Side-chain replacements in a minibinder against PemK

The target is the growth inhibitor PemK from Burkholderiaceae: MDDGIPEAGEVWWVQLAPTMGAEQSGKRPFLVISPKAVNGVIHRVIGVTISRTNHEWQTEIPLSTLPEPCVAQADQIRSVDIEARNAEFRGHKVTEAELESVREAVRPLIGL

The starting binder has 74 residues: DKINERRNTFLEVLLFELALRIEEKPKNGEELEKFLKEFKKPWKAFEEFEKDPSDEKFNEVIKELEKLEKAIEE

The site combines hydrophobic target residues, including Ile33, Pro35, Val38, Ile46, Val106 and Ile110, with Ser79 and arginines 44, 78, 103 and 107. Two binder helices lie against it. All structures, and all verdicts on binding, come from computation rather than experiment. Each design alters the parent, the best binder so far, which is initially the starting sequence. Replacements always belong to the binder, and the residues they touch to the target.

The first design combines Phe10Lys and Trp43Ile. Phe10 rests on the target's Ile110, and Trp43 on Ile42, Arg44, Ile46 and Ser79. Predicted binding is essentially unchanged. Lys10 only grazes Ile110 and Ile43 keeps just Ile42, so neither aromatic ring seems indispensable.

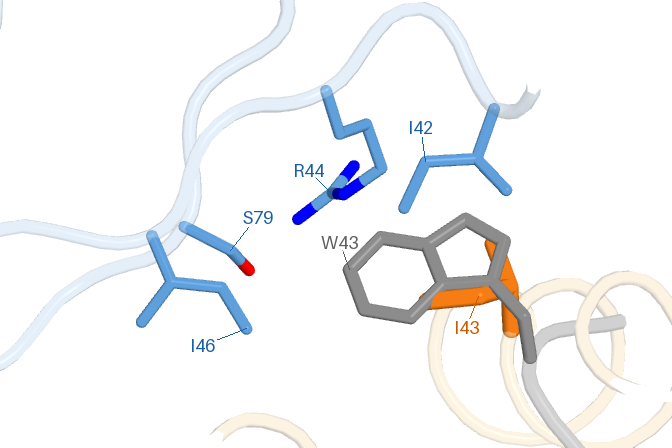
Trp43Ile beside target Ile42, Arg44, Ile46 and Ser79, with the old side chain gray, the new one orange and the target's residues blue. Here and below, any dashes link polar atoms that lie close in one sampled model; a bond that most other predictions lack is treated as absent in the text.

Next come Val13Tyr and Phe16Thr. Val13 sits against the target's Ile77, Val106, Leu109 and Ile110, and Phe16 against Ile33, Ser34, Ile46, Arg103 and Val106. This is a much poorer predicted binder, with no reliable placement on the target. Tyrosine may crowd one hydrophobic patch while threonine underfills the other.

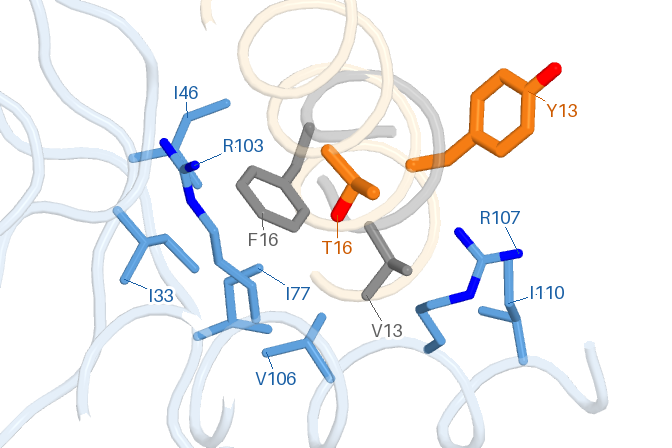
Val13Tyr and Phe16Thr, overlaid on the parent's pose, near target Ile33, Ile46, Val106 and Ile110.

Val13Glu changes the same valine, alongside Ala19Val, where alanine meets the target's Pro35 and Val38. Predicted binding falls sharply, and the pose is again uncertain. Burying a charge among hydrophobic residues is usually costly, and valine may not fit the alanine's space.

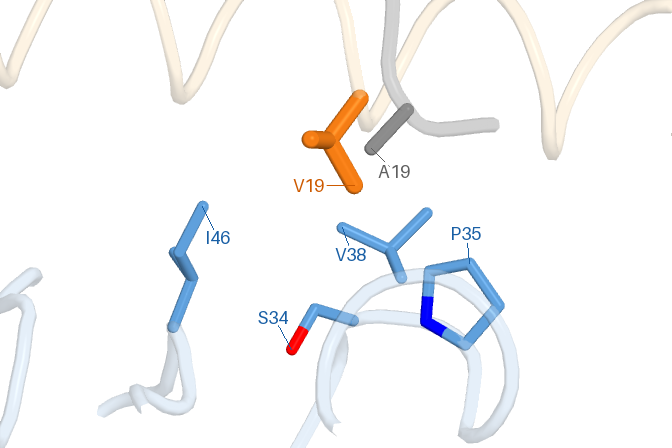
Ala19Val near target Pro35 and Val38.

Phe16Tyr adds a hydroxyl to the ring beside the target's Ile33 and Ile46, while Glu23Gln neutralizes a residue touching Pro35. The result is a far poorer predicted binder. Tyr16 keeps the ring's contacts and hydrogen-bonds to Arg103, and Gln23 still meets Pro35, but binder Leu20 loses Arg103 and Lys40 loses Val41. The new bond may not repay the cost of burying a hydroxyl.

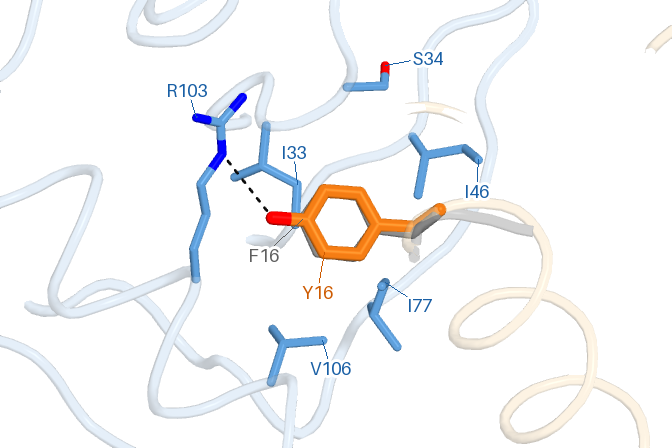
Phe16Tyr among target Ile33, Ile46, Arg103 and Val106.

Glu12Ser and Glu17Tyr replace two acids. Glu12 lies against the target's Arg78 and hydrogen-bonds to both backbone and side chain of Ser79, while Glu17 forms a salt bridge with Arg107. The design is a much poorer predicted binder, and no dependable pose emerges. Either lost polar anchor could be responsible.

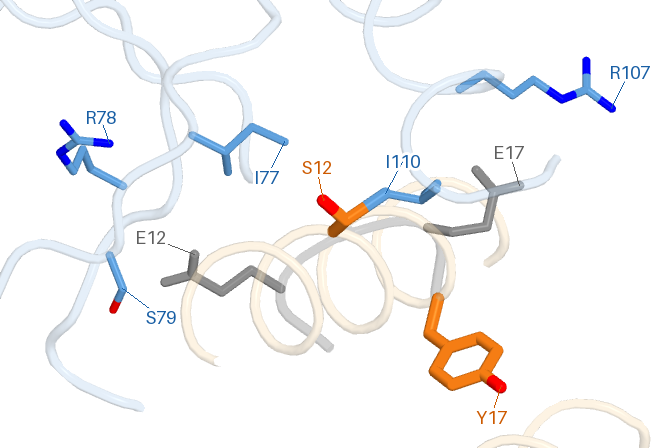
Glu12Ser and Glu17Tyr near target Arg78, Ser79 and Arg107.

Val13Thr puts a hydroxyl where valine meets the target's Val106 and Ile110, and Leu15Gln replaces a residue that only brushes Ile46. Predicted binding drops steeply, leaving the pose unresolved. Threonine is shaped like valine, so polarity is a plausible culprit, though Gln15 may contribute.

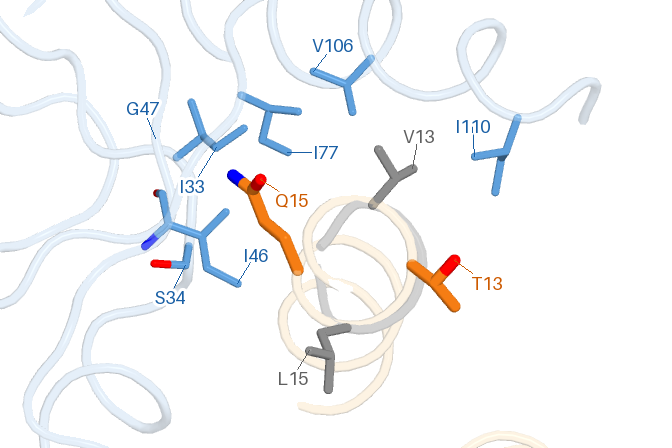
Val13Thr and Leu15Gln, overlaid on the parent's pose, near target Ile46, Ile77, Val106 and Ile110.

Ala19Val, facing the target's Pro35 and Val38, is now paired with Phe39Ile, whose original ring touches Val38 and Ile42. This too is a far poorer predicted binder without a trustworthy pose. Both new side chains branch close to the backbone, which suits helices less well and may spoil the fit around Val38.

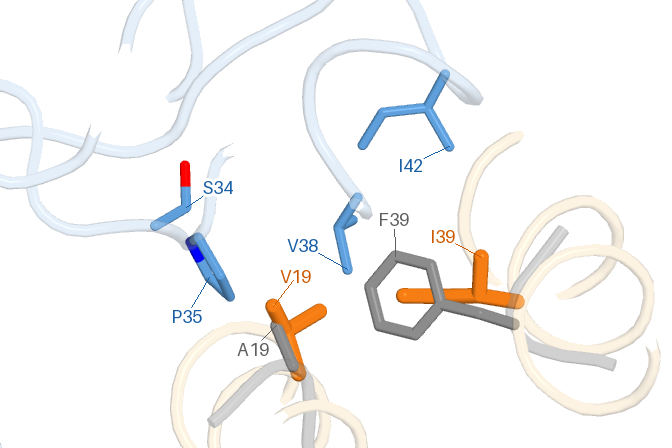
Ala19Val and Phe39Ile near target Pro35, Val38 and Ile42.

In Leu20Asp with Glu50Gly, the old leucine lies against the target's Pro35 and Arg103, and the glutamate pairs with Arg44. Predicted binding is much weaker. Asp20 forms salt bridges with Arg103 and Arg107 but leaves Pro35, and Gly50 has no stable contact. The new ion pairs apparently cannot offset what is lost.

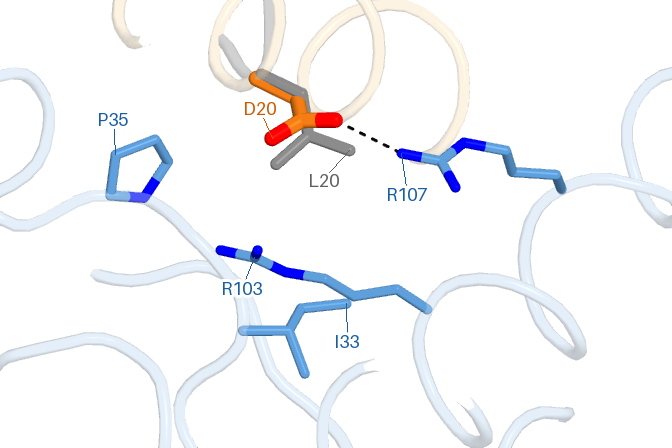
Leu20Asp near target Pro35, Arg103 and Arg107.

Phe16Tyr returns with Ala19Thr, altering the ring beside the target's Ile33 and the methyl beside Pro35 and Val38. The pair gives a poorer predicted binder. Tyr16 again bonds to Arg103 and also reaches Ile77, while Thr19 keeps alanine's partners. The contacts do not explain the decline, though both replacements bring hydroxyls into greasy surroundings.

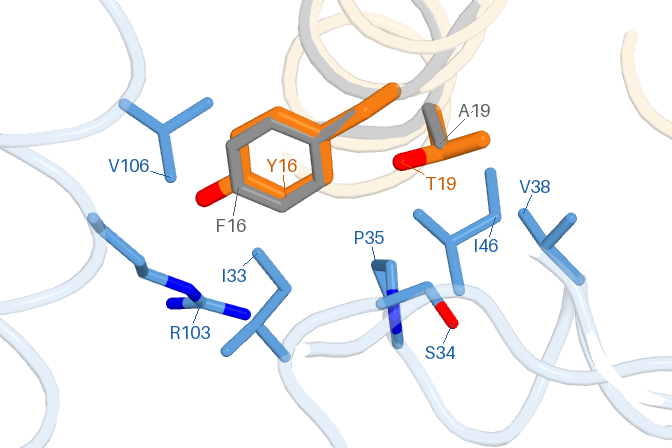
Phe16Tyr and Ala19Thr near target Ile33, Pro35, Val38 and Arg103.

Glu12Gln changes the residue bonded to the target's Ser79, and Glu47Asn one that barely reaches Arg44. Predicted binding stays level, and the parent is kept. Gln12 preserves both Ser79 hydrogen bonds, and Asn47 bonds to Arg44. Reach and hydrogen bonding seem to matter more than charge at position 12.

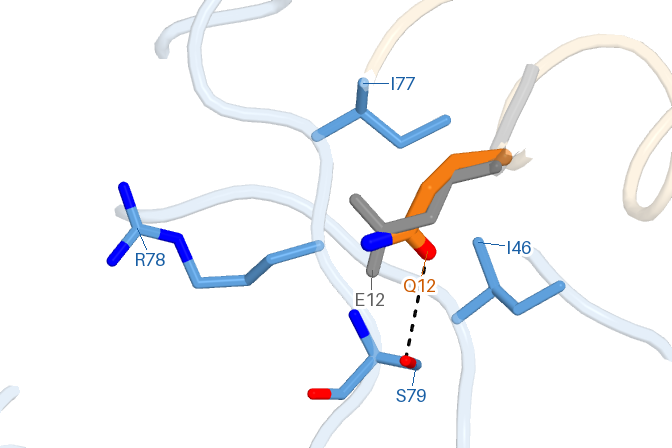
Glu12Gln beside target Ile77, Arg78 and Ser79.

Phe10Gln and Phe16Leu remove the ring on the target's Ile110 and the ring spanning Ile33 to Val106. This design is a better predicted binder and becomes the parent. Gln10 still touches Ile110 and hydrogen-bonds to its backbone, Leu16 keeps Ile33 and Ser34, and binder Thr9 gains Leu109. The backbone bond may help, as may a smaller hydrophobic residue at 16, but their effects cannot be separated.

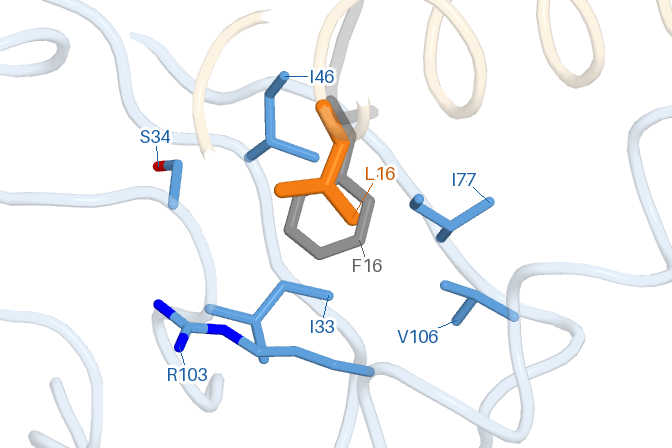
Phe16Leu near target Ile33, Ser34, Ile46 and Val106.

On this parent, Glu12Ser shortens the partner of the target's Ser79, and Leu15Ala trims the residue skimming Ile46. The outcome is a much poorer predicted binder. Ser12 touches only Ile77, Ala15 remains marginal, and binder Gln10 loses Ile110. Serine is probably too short to bond to Ser79.

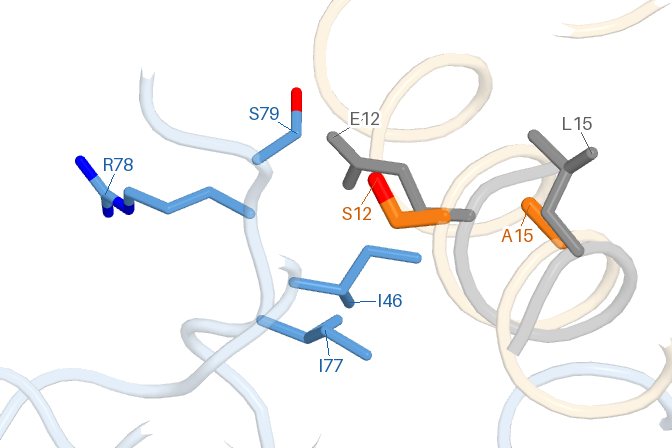
Glu12Ser and Leu15Ala near target Ile46, Ile77 and Ser79.

Gln10Lys replaces the residue bonded to the target's Ile110, and Lys40Met one resting on Val41. The design is a comparable predicted binder and is not carried forward. Lys10 touches Ile110 and bonds to the backbone of Leu112, while Met40 adds Ile42. One backbone bond may simply substitute for another.

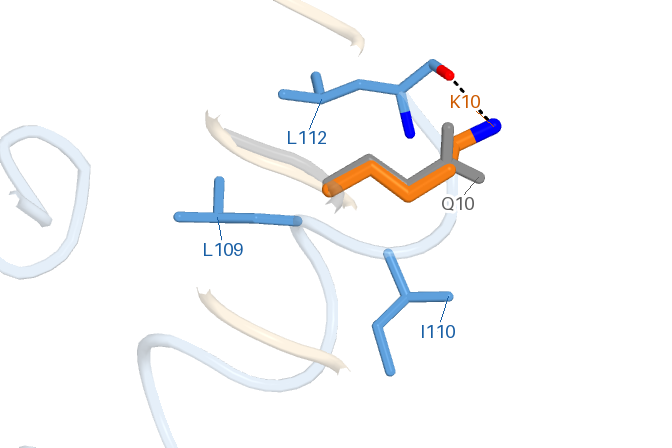
Gln10Lys near target Leu109, Ile110 and Leu112.

Val13Ala joins Leu15Ala. In this parent the valine contacts the target's Ile77, Leu109 and Ile110, while the leucine hardly meets Ile46. A better predicted binder results, and it becomes the parent, retaining Gln10 and Leu16. Ala13 keeps Leu109 and Ile110, binder Glu12 gains close contact with Ile77 and Ser79, and Leu16 reaches Val106. Alanine favors helices and may let this one settle closer, although neither replacement is tested alone.

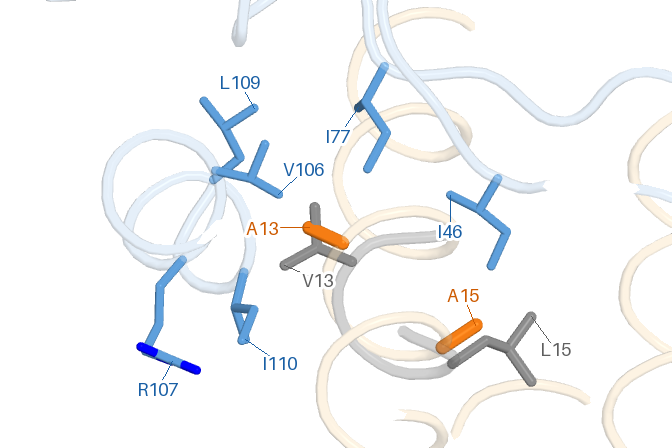
Val13Ala and Leu15Ala near target Ile46, Ile77, Leu109 and Ile110.

Leu20Glu alters the contact with the target's Pro35 and Arg103, and Leu32Phe a position with no stable partner. Against the new parent, this is a far poorer predicted binder. Glu20 pairs with Arg103 and Arg107 but gives up Pro35, and Phe32 reaches Ala37. As with aspartate, salt bridges seem a poor exchange for leucine's hydrophobic contact.

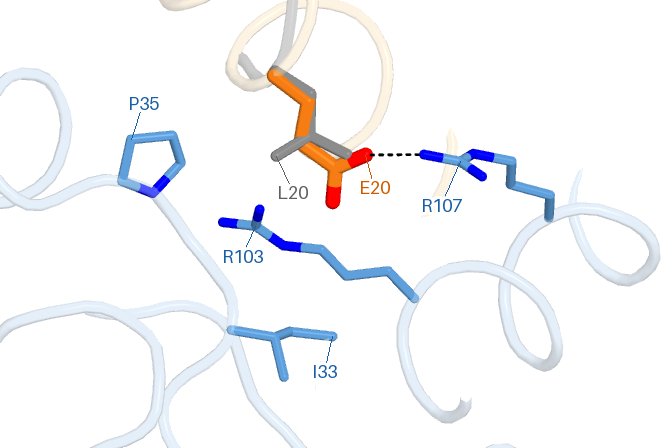
Leu20Glu near target Pro35, Arg103 and Arg107.

Glu12Ser is next combined with Glu23Ala. Glu12 now lies along the target's Ile77, Arg78 and Ser79, and Glu23 touches Pro35. Predicted binding is greatly reduced. Ala23 retains Pro35, but Ser12 only grazes its neighbors, and binder Gln10 loses backbone bonds to Ile110 and Leu112. Losing the Ser79 bonds may loosen this end of the helix.

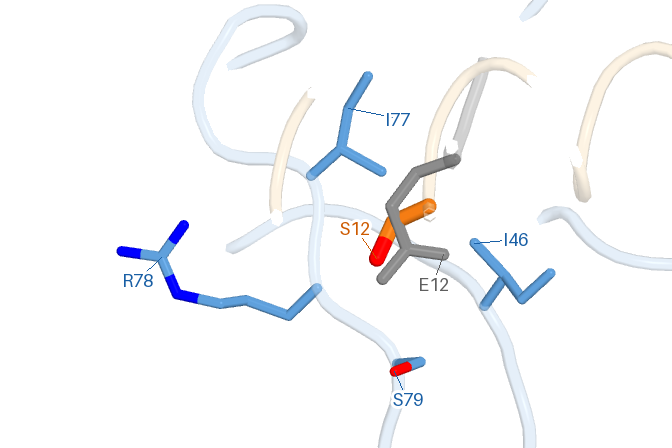
Glu12Ser near target Ile77, Arg78 and Ser79.

Leu20Glu, at the target's Pro35 and Arg103, is paired with Arg21Met, where the arginine makes no lasting contact. The design is a much poorer predicted binder and cannot be placed with confidence. Given the other acids tried there, position 20 is the likelier cause.

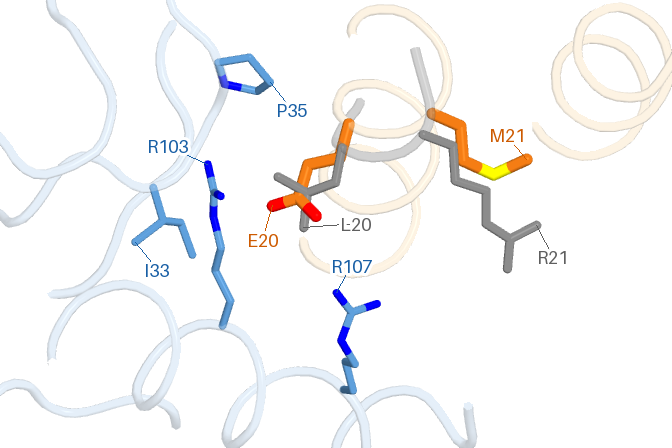
Leu20Glu and Arg21Met near target Pro35, Arg103 and Arg107.

Leu14Phe enlarges a residue on the target's Ile110, and Trp43Leu shrinks the one spanning Ile42, Arg44, Ile46 and Ser79. Together they make a far poorer predicted binder. Phe14 scarcely reaches Ile110, Leu43 keeps only Arg44, and binder Phe39 loses Val38. Since isoleucine was tolerated at 43 earlier, losing tryptophan need not be the explanation; Phe14 or leucine's shape may matter.

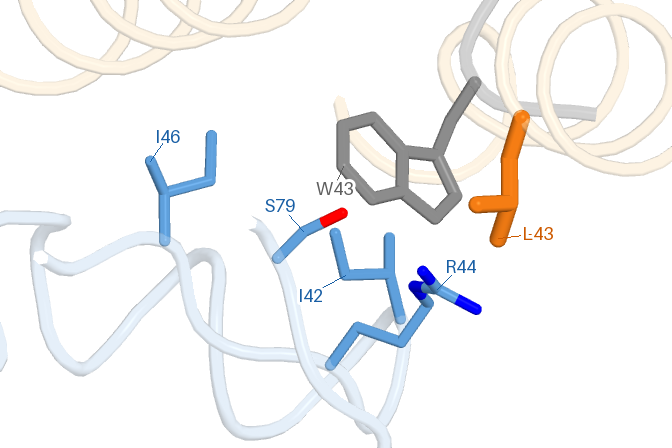
Trp43Leu near target Ile42, Arg44, Ile46 and Ser79.

Glu12Ser with Leu20Glu changes both the partner of the target's Ser79 and the leucine on Pro35 and Arg103. Predicted binding is far below the parent's. Ser12 retains only Ile77, and Glu20 again trades Pro35 for salt bridges to Arg103 and Arg107. Both losses probably contribute.

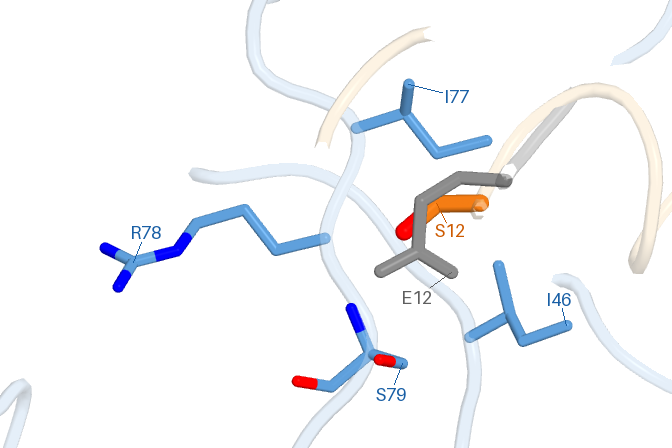
Glu12Ser near target Ile77, Arg78 and Ser79.

The best design overall carries Phe10Gln, Val13Ala, Leu15Ala and Phe16Leu. It is a far better predicted binder than the start, with a confidently modelled interface.

Its sequence is: DKINERRNTQLEALALELALRIEEKPKNGEELEKFLKEFKKPWKAFEEFEKDPSDEKFNEVIKELEKLEKAIEE

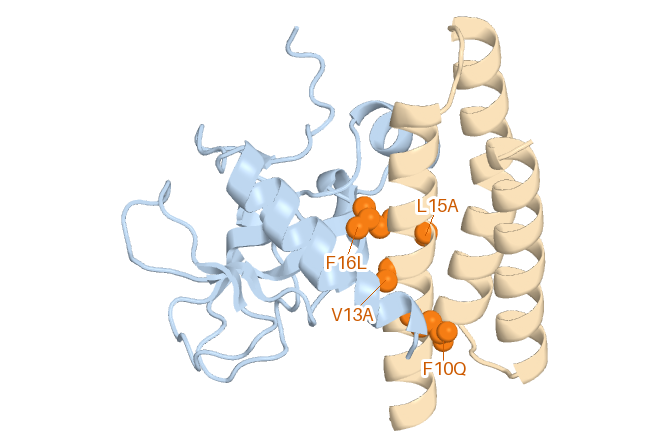
The final complex, with the target pale blue, the binder pale orange and the side chains that differ from the start as orange spheres.

Because replacements come in pairs, the lessons for single positions are inferences. The predictions favor a long hydrogen-bonding side chain, glutamate or glutamine, at binder position 12 to hold the target's Ser79, and leucine at 20 to cover Pro35. Between them they favor compact hydrophobic residues: alanine at 13 against Leu109 and Ile110, leucine at 16 against Ile33, Ile46 and Val106, and alanine at 19 against Pro35 and Val38. Alanine suffices at 15, and glutamine or lysine at 10 can bond to the target's backbone near Leu112.

The best design also keeps binder Leu14 on Ile110, covers the target's Val38, Val41 and Ile42 with Leu36, Phe39 and Trp43, and pairs Glu17 with Arg107 and both Glu47 and Glu50 with Arg44. The predictions disfavor serine at 12, bulky or polar residues at 13, hydroxyls at 16, branching at 19, and acids at 20, even when those acids form salt bridges.